Scientist: The target is a DUF1870 family protein from Enterobacteriaceae, and the binder is a nanobody, numbered sequentially along its chain.

Target: MNRLALIACRRILFLEVEEAATHIAEVSQRTWRYYESGRTQIPATLAEKMEKLMQYHAVIKERMTKDADEHRQKGEGRQVVPYYLTFEDYQKETGLDDVIGFRLDQSVKASLYLEDKVVFY

Starting binder: EVQLVESGGGLVQPGGSLTLSCAASGSTISDYYMAWYRQAPGKKRELVAGIDSEGKARYMDSVKGRFTISRDNAKNSVYLQMNSLRAEDTAVYYCAAADKKPKLLNYWGQGTLVTVSS

Predicted complex (target, then binder):
């Protein structure tokens, strides 16, 4: 995984630099920015964690796509799903305290919206 | 990898009681955050109750003191005991599970209908 792939994966996952640094790599924001600039080599362990998160994003997207397709096949139109704008709202509405989970939820749902599979409330 | 099947829904009078069950298969749920959601027609799906792997429960304000979530890891199941039911509790109830890491609700059951008819 080179620096450009790291940047692209972080952005696809909707992660801010601080969030990725803290919750994926357990490093400072400055160290993460060094990975993205190419100043510091990306550890193999970090690349593996990012690849696993991208695989998990695909798994979640496939499941939500199936649910939305089934909803439409019942003649009920596009599935209406919640879109959480803040981590605080995610915590209140789901009971979960996981920043990576919050951003994965946002990222997958945004992708489904672009594909005309869901609408937000 | 986890499959969830709800049961126990039905028609009940206001003030009555009902127990919902959620049977899990494919993996053990002992390490999973488990939750019950409900969705009435035309409304958003809302968290009713959740229970963590250690058995710590949380509830939405409108059901607190009336509903009890529990887990039985030996039976790989989660329950929702609903007492003092009201017409506004009428909804499809969904069982959900969150993976350990990252934690988001990735697994959902097909739902069981609860109707509280006055």
């Amino acid at each position: 995984m080179n620096r450009l792939a790291l940047i692209a994966c972080r952005r696809i996952l909707f992660l801010e630099v601080e969030e990725a640094a803290t919750h994926i790599a357990e490093v400072s924001q400055r160290t993460w920015r060094y990975y993205e600039s190419g100043r510091t080599q990306i550890p193999a362990t970090l690349a593996e964690k990012m690849e696993k998160l991208m695989q998990y994003h695909a798994v979640i997207k496939e499941r939500m796509t199936k649910d939305a397709d089934e909803h439409r096949q019942k003649g009920e139109g596009r599935q209406v799903v919640p879109y959480y704008l803040t981590f605080e709202d995610y915590q209140k509405e789901t009971g979960l305290d996981d920043v990576i989970g919050f951003r994965l939820d946002q990222s997958v749902k945004a992708s489904l919206y672009l594909e005309d599979k869901v609408v937000f409330y | 990898e986890v499959q969830l099947v709800e049961s126990g829904g039905g028609l009940v009078q206001p003030g009555g009681s009902l127990t919902l069950s959620c049977a899990a298969s494919g993996s053990t749920i002992s390490d999973y955050y488990m939750a019950w959601y409900r969705q009435a027609p035309g409304k958003k799906r809302e968290l009713v109750a959740g229970i963590d792997s250690e058995g710590k429960a949380r509830y939405m304000d409108s059901v607190k003191g009336r509903f009890t979530i529990s887990r039985d890891n030996a039976k790989n199941s989660v329950y929702l005991q609903m007492n003092s039911l009201r017409a506004e509790d009428t909804a499809v109830y969904y069982c959900a599970a969150a993976d350990k890491k990252p934690k988001l609700l990735n697994y959902w059951g097909q739902g069981t209908l609860v109707t509280v008819s006055s």

Where do they meet?

Colleague: The site includes a helical surface around target Y56, I60, R63, M64 and L104, and a stretch from Y90 to D98 where a helix runs into a loop. All structures and effects on binding here are computed predictions, not measurements. Each candidate is compared with the best design so far, the template.

Scientist: Is the predicted effect of K103L on affinity positive, negative or null?

Colleague: Strongly negative. In CDR3, binder K103 rests against target D98, and its backbone hydrogen-bonds to Y90 and D98. With leucine, no reliable binding pose emerges, perhaps because that acidic neighbor favors a positive charge.

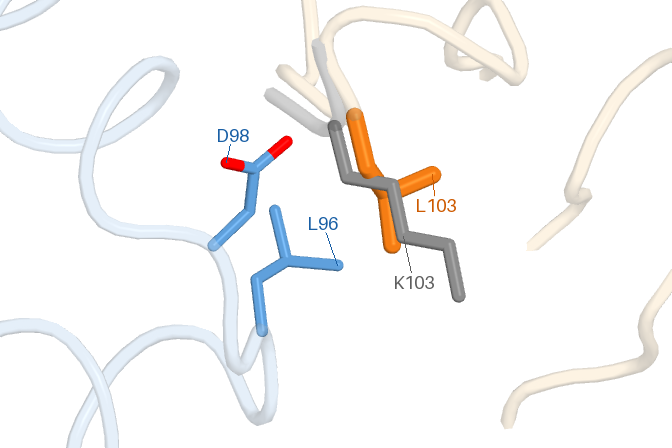
K103L, with the old side chain gray, the new one orange, and target L96 and D98 blue. Dashes in these pictures mark polar contacts in a single prediction; only those that persist from model to model count as bonds in the text.

Scientist: Hypothetically, would D52Y make binding worse or better?

Colleague: Better, by prediction. The CDR2 aspartate has no steady contact, whereas tyrosine lies against target G95 and hydrogen-bonds to its backbone, probably thanks to its longer reach. Binder R58 also gains a hydrogen bond to the backbone of target K92. This candidate becomes the template.

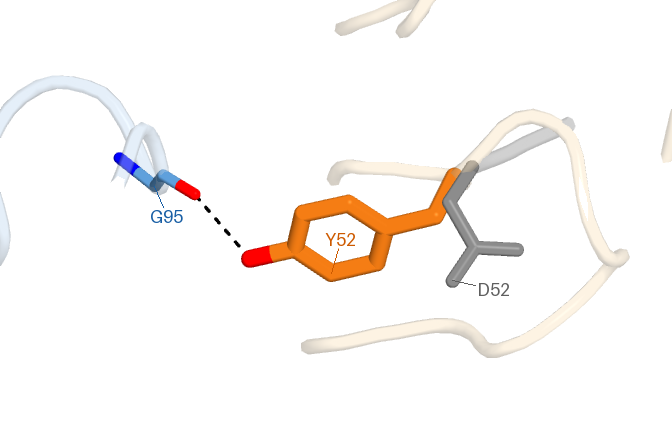
D52Y beside target G95.

Scientist: Gain, loss or no change from K101Y?

Colleague: A predicted gain. The CDR3 lysine has no stable partner, while tyrosine packs against target Y56. That aromatic contact may outweigh losses elsewhere, including binder D99's hydrogen bond to the same residue. The mutation joins the template.

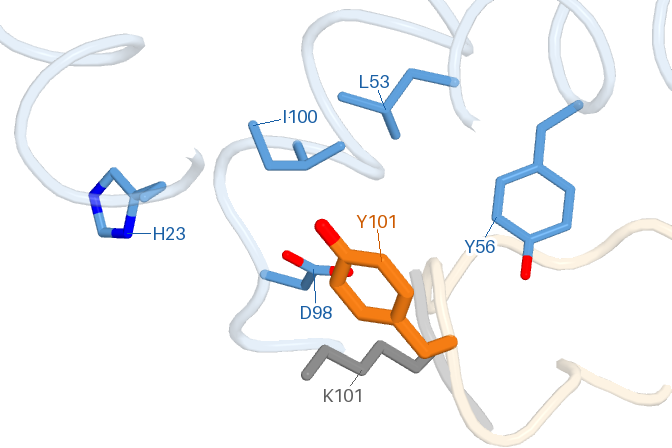
K101Y with target H23, L53, Y56, D98 and I100.

Scientist: Does Y101V outperform the template?

Colleague: No, it is predicted to underperform badly. A backbone hydrogen bond to target Y56 replaces the ring's packing there. Valine is presumably too small to supply the same surface, and binder Y101 stays.

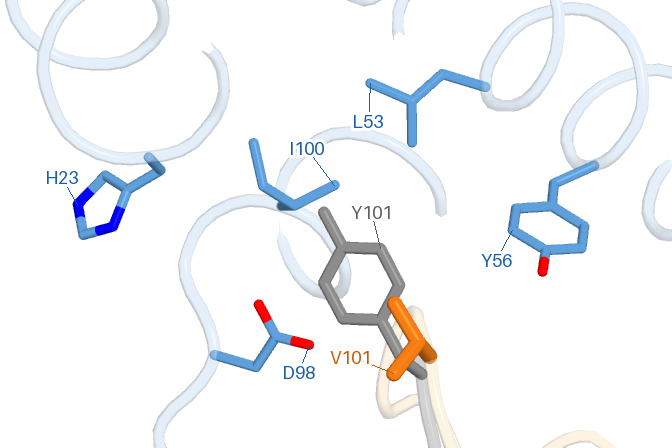
Y101V with target H23, L53, Y56, D98 and I100.

Scientist: Is the effect of Y33I with L104Y positive, negative or null?

Colleague: Strongly negative in the prediction, with no dependable pose. Binder Y33, in CDR1, hydrogen-bonds to the backbone of target T94 and covers T94, G95 and L96. Binder L104 nestles among target I60, G101, L104 and D105. Isoleucine lacks the hydroxyl, and the new tyrosine may crowd its neighbors, but this pair cannot separate the effects.

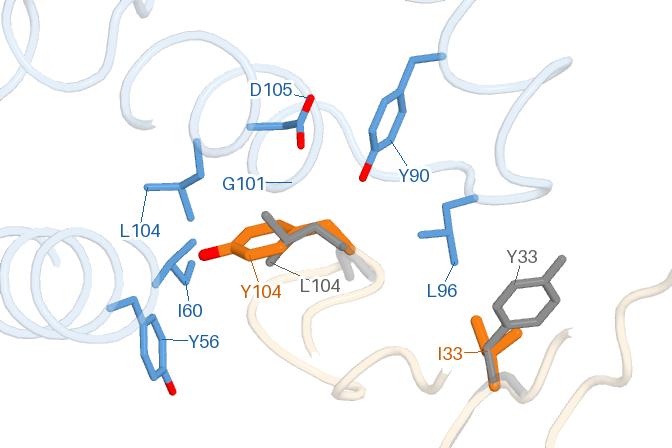
Y33I and L104Y laid onto the earlier design's pose, with target residues including I60, L96, L104 and D105.

Scientist: Would L104I with N106L make binding worse or better?

Colleague: Better, as modelled. Binder I104 keeps leucine's contacts except target G101. Binder N106 only grazes target I60 and R63, while leucine packs against both and M64. Covering that largely nonpolar patch plausibly helps, though neither mutation earns sole credit. Both carry forward, despite lost backbone hydrogen bonds from binder R45 to target Y121 and binder K103 to target D98.

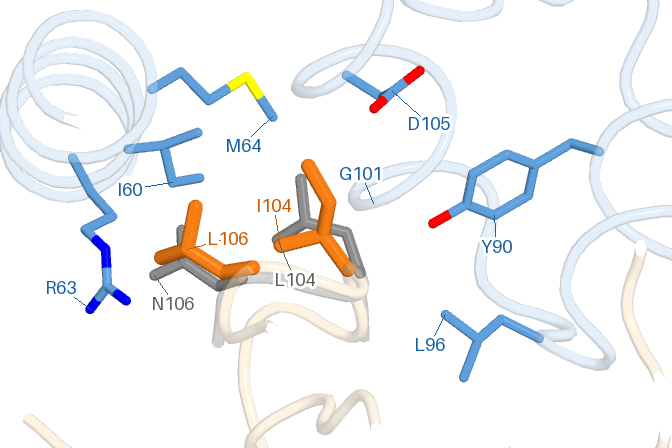
L104I and N106L with target residues including I60, R63, M64 and D105.

Scientist: Gain, loss or no change from L106A?

Colleague: A predicted loss. Alanine still touches target I60 but no longer reaches R63 or M64, suggesting that this patch rewards a longer nonpolar side chain. Leucine stays.

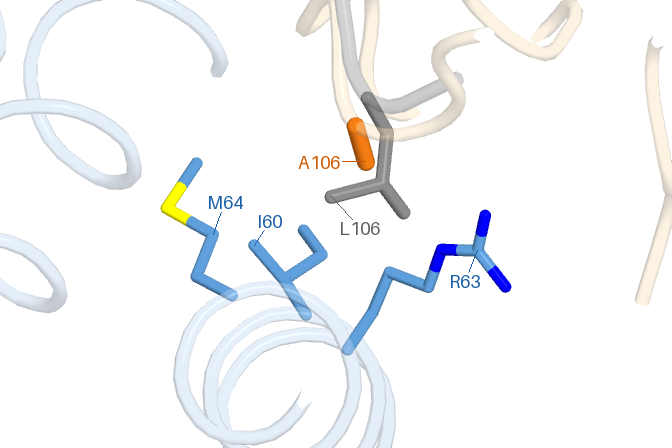
L106A beside target I60, R63 and M64.

Scientist: Is it fair to say Y107Q outperforms the template?

Colleague: No, its expected binding is far weaker. Binder Y107 lies against target R63, which glutamine only brushes, and binder L106 loses its contact with that arginine too. The ring may help hold the arginine in place.

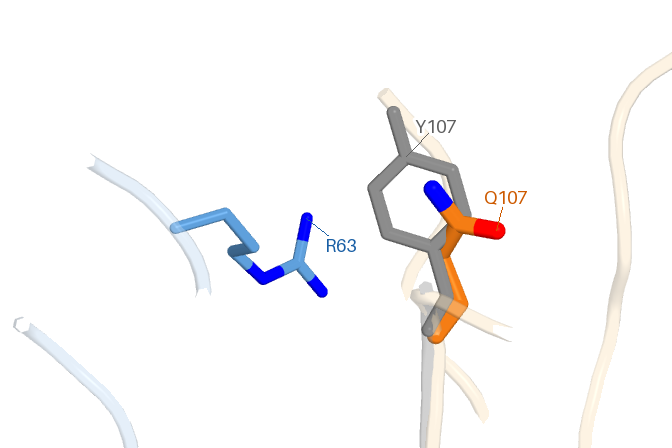
Y107Q beside target R63.

Scientist: Positive, negative or null for Y33H with L106W?

Colleague: The computed effect is strongly negative, and the pose becomes uncertain. Histidine may fall short of tyrosine's hydrogen bond to target T94, and tryptophan may be too bulky for leucine's place on target I60, R63 and M64. Either or both could be responsible.

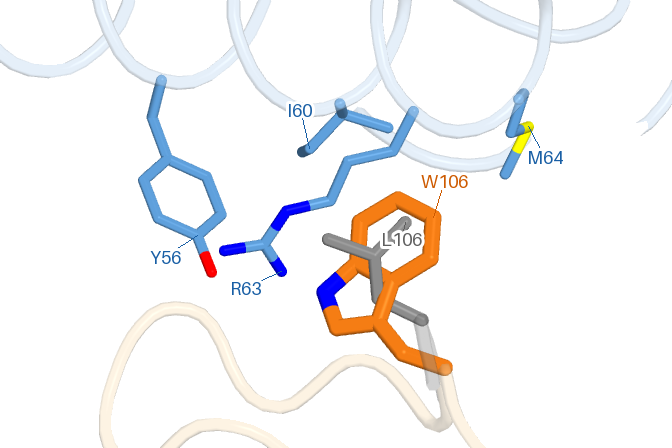
L106W with target Y56, I60, R63 and M64.

Scientist: Would Y33N alone make binding worse or better?

Colleague: Far worse, by prediction, with no convincing pose. Asparagine can form hydrogen bonds, but probably lacks the reach and broad face that tyrosine offers target T94, G95 and L96.

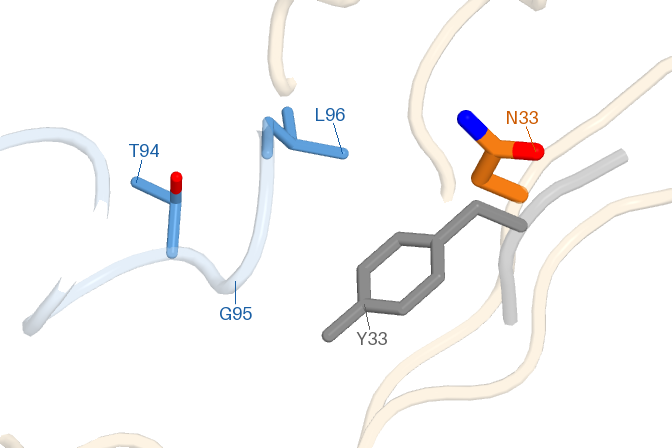
Y33N beside target T94, G95 and L96.

Scientist: Gain, loss or no change from K103I?

Colleague: A large predicted loss. Isoleucine keeps the backbone hydrogen bond to target Y90 and the packing against L96 and D98, so the contacts don't explain it. As with leucine here, losing the positive charge near target D98 is a possible cause.

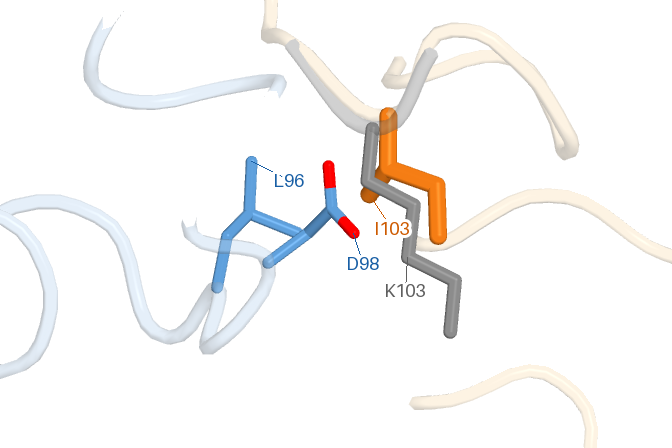
K103I beside target L96 and D98.

Scientist: Does Y33K outperform the template?

Colleague: No, it is predicted to fall far behind, and it cannot be placed reliably on the target. Lysine is long, but its flexible, charged chain seems a poor substitute for a flat ring and hydroxyl against target T94 through L96.

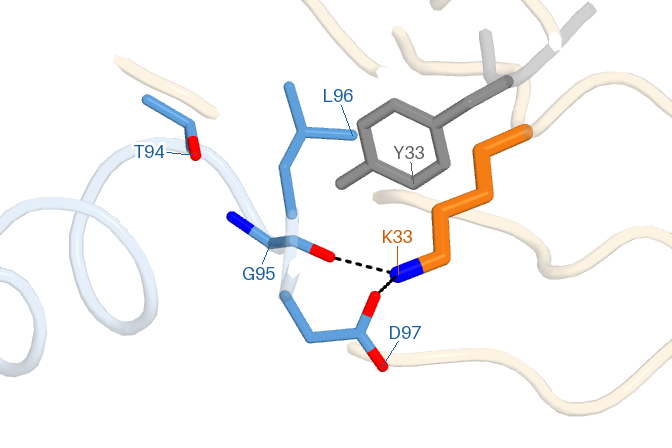
Y33K with target T94, G95, L96 and D97.

Scientist: Is the effect of L105Y on affinity positive, negative or null?

Colleague: Strongly negative, as computed. Leucine touches target T94, and tyrosine adds a hydrogen bond to its backbone plus contact with L96. However, binder Y33 loses its hold on target T94, and binder Y52 its hydrogen bond to target G95. The larger ring apparently displaces its neighbors.

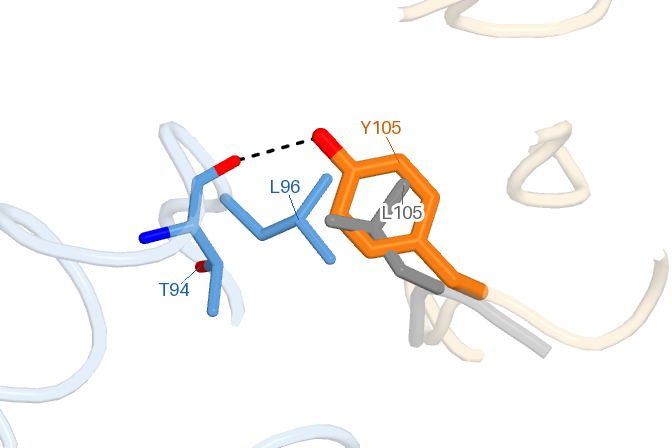
L105Y beside target T94 and L96.

Scientist: Hypothetically, would P102Y make binding worse or better?

Colleague: Far worse, in the prediction. Proline sits against target Y56 and L104, and tyrosine keeps both while adding L53 and I100. Those contacts don't account for the drop. Proline's rigidity may be what shapes CDR3 for this site.

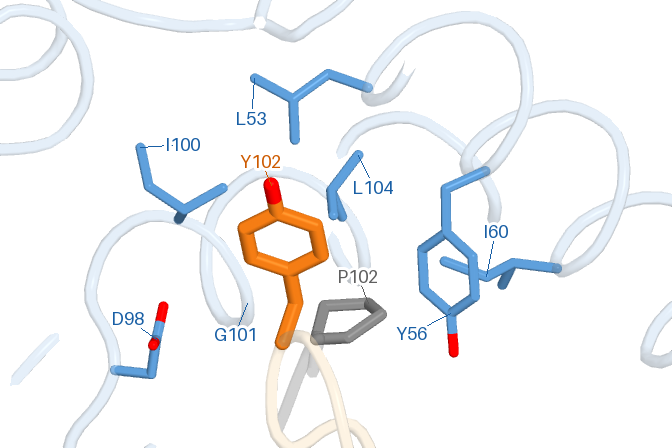
P102Y with target residues including L53, Y56, I100 and L104.

Scientist: Gain, loss or no change from L105P with L106I?

Colleague: A large predicted loss, without a trustworthy pose. In the template, binder L105 meets target T94, and binder L106 meets target I60, R63 and M64. Proline could distort the backbone, and isoleucine's branching could spoil the fit, but their shares are unknown.

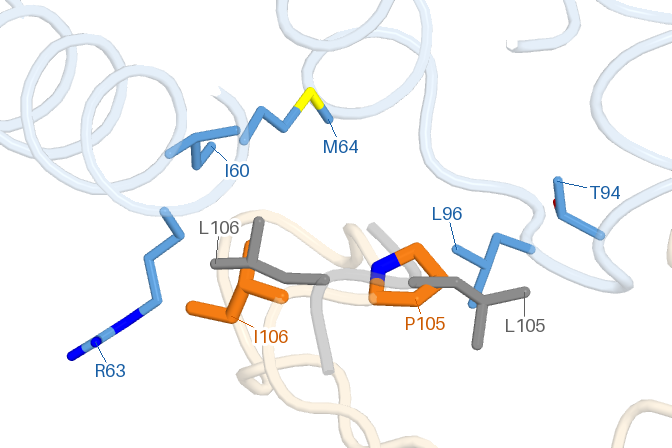
L105P and L106I with target I60, R63, M64, T94 and L96.

Scientist: Is it fair to say Y107D outperforms the template?

Colleague: No, predicted binding is about on par. Aspartate trades tyrosine's packing against target R63 for a salt bridge, which seems to compensate in a way neutral glutamine cannot. The template keeps tyrosine.

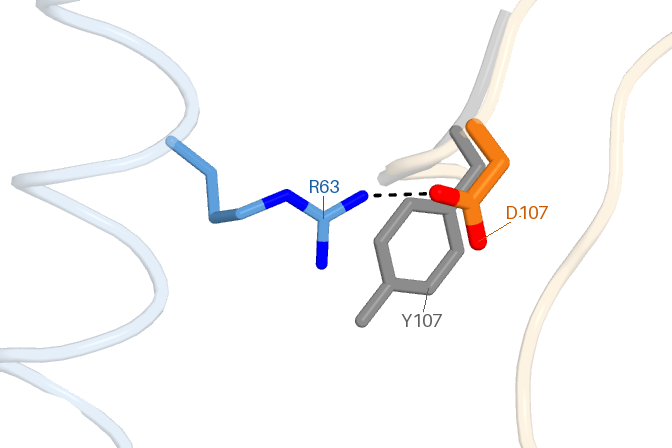
Y107D beside target R63.

Scientist: Which candidate is best overall?

Colleague: The one carrying D52Y, K101Y, L104I and N106L. It is predicted to bind far better than the start, with a confidently modelled interface.

Its sequence: EVQLVESGGGLVQPGGSLTLSCAASGSTISDYYMAWYRQAPGKKRELVAGIYSEGKARYMDSVKGRFTISRDNAKNSVYLQMNSLRAEDTAVYYCAAADKYPKILLYWGQGTLVTVSS

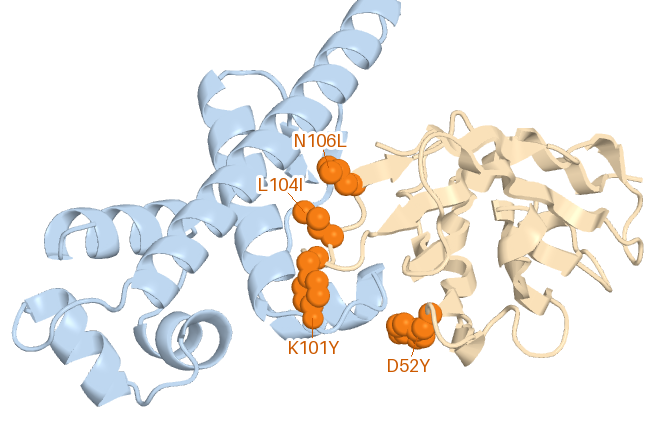
The final complex, with the target pale blue, the binder pale orange, and side chains that differ from the start as orange spheres.

Scientist: So what does this target want from a binder?

Colleague: Around target T94 to L96, the predictions favor tyrosines at binder 33 and 52 that hydrogen-bond to the backbone, with leucine at 105. Against the helical surface, they favor medium-sized nonpolar side chains, with binder I104 and L106 the best pair tried. Target R63 accepts either a ring or a negative charge at binder 107. Binder P102 and K103 are favored, perhaps for shape and charge, as is Y101, although its contact with target Y56 is not evident in the final complex.

The predictions argue against replacing binder Y33, putting valine at 101, making 103 nonpolar, shrinking 106 to alanine or using glutamine at 107. They also disfavor tyrosine at 102 or 105, where added contacts come with much weaker expected binding.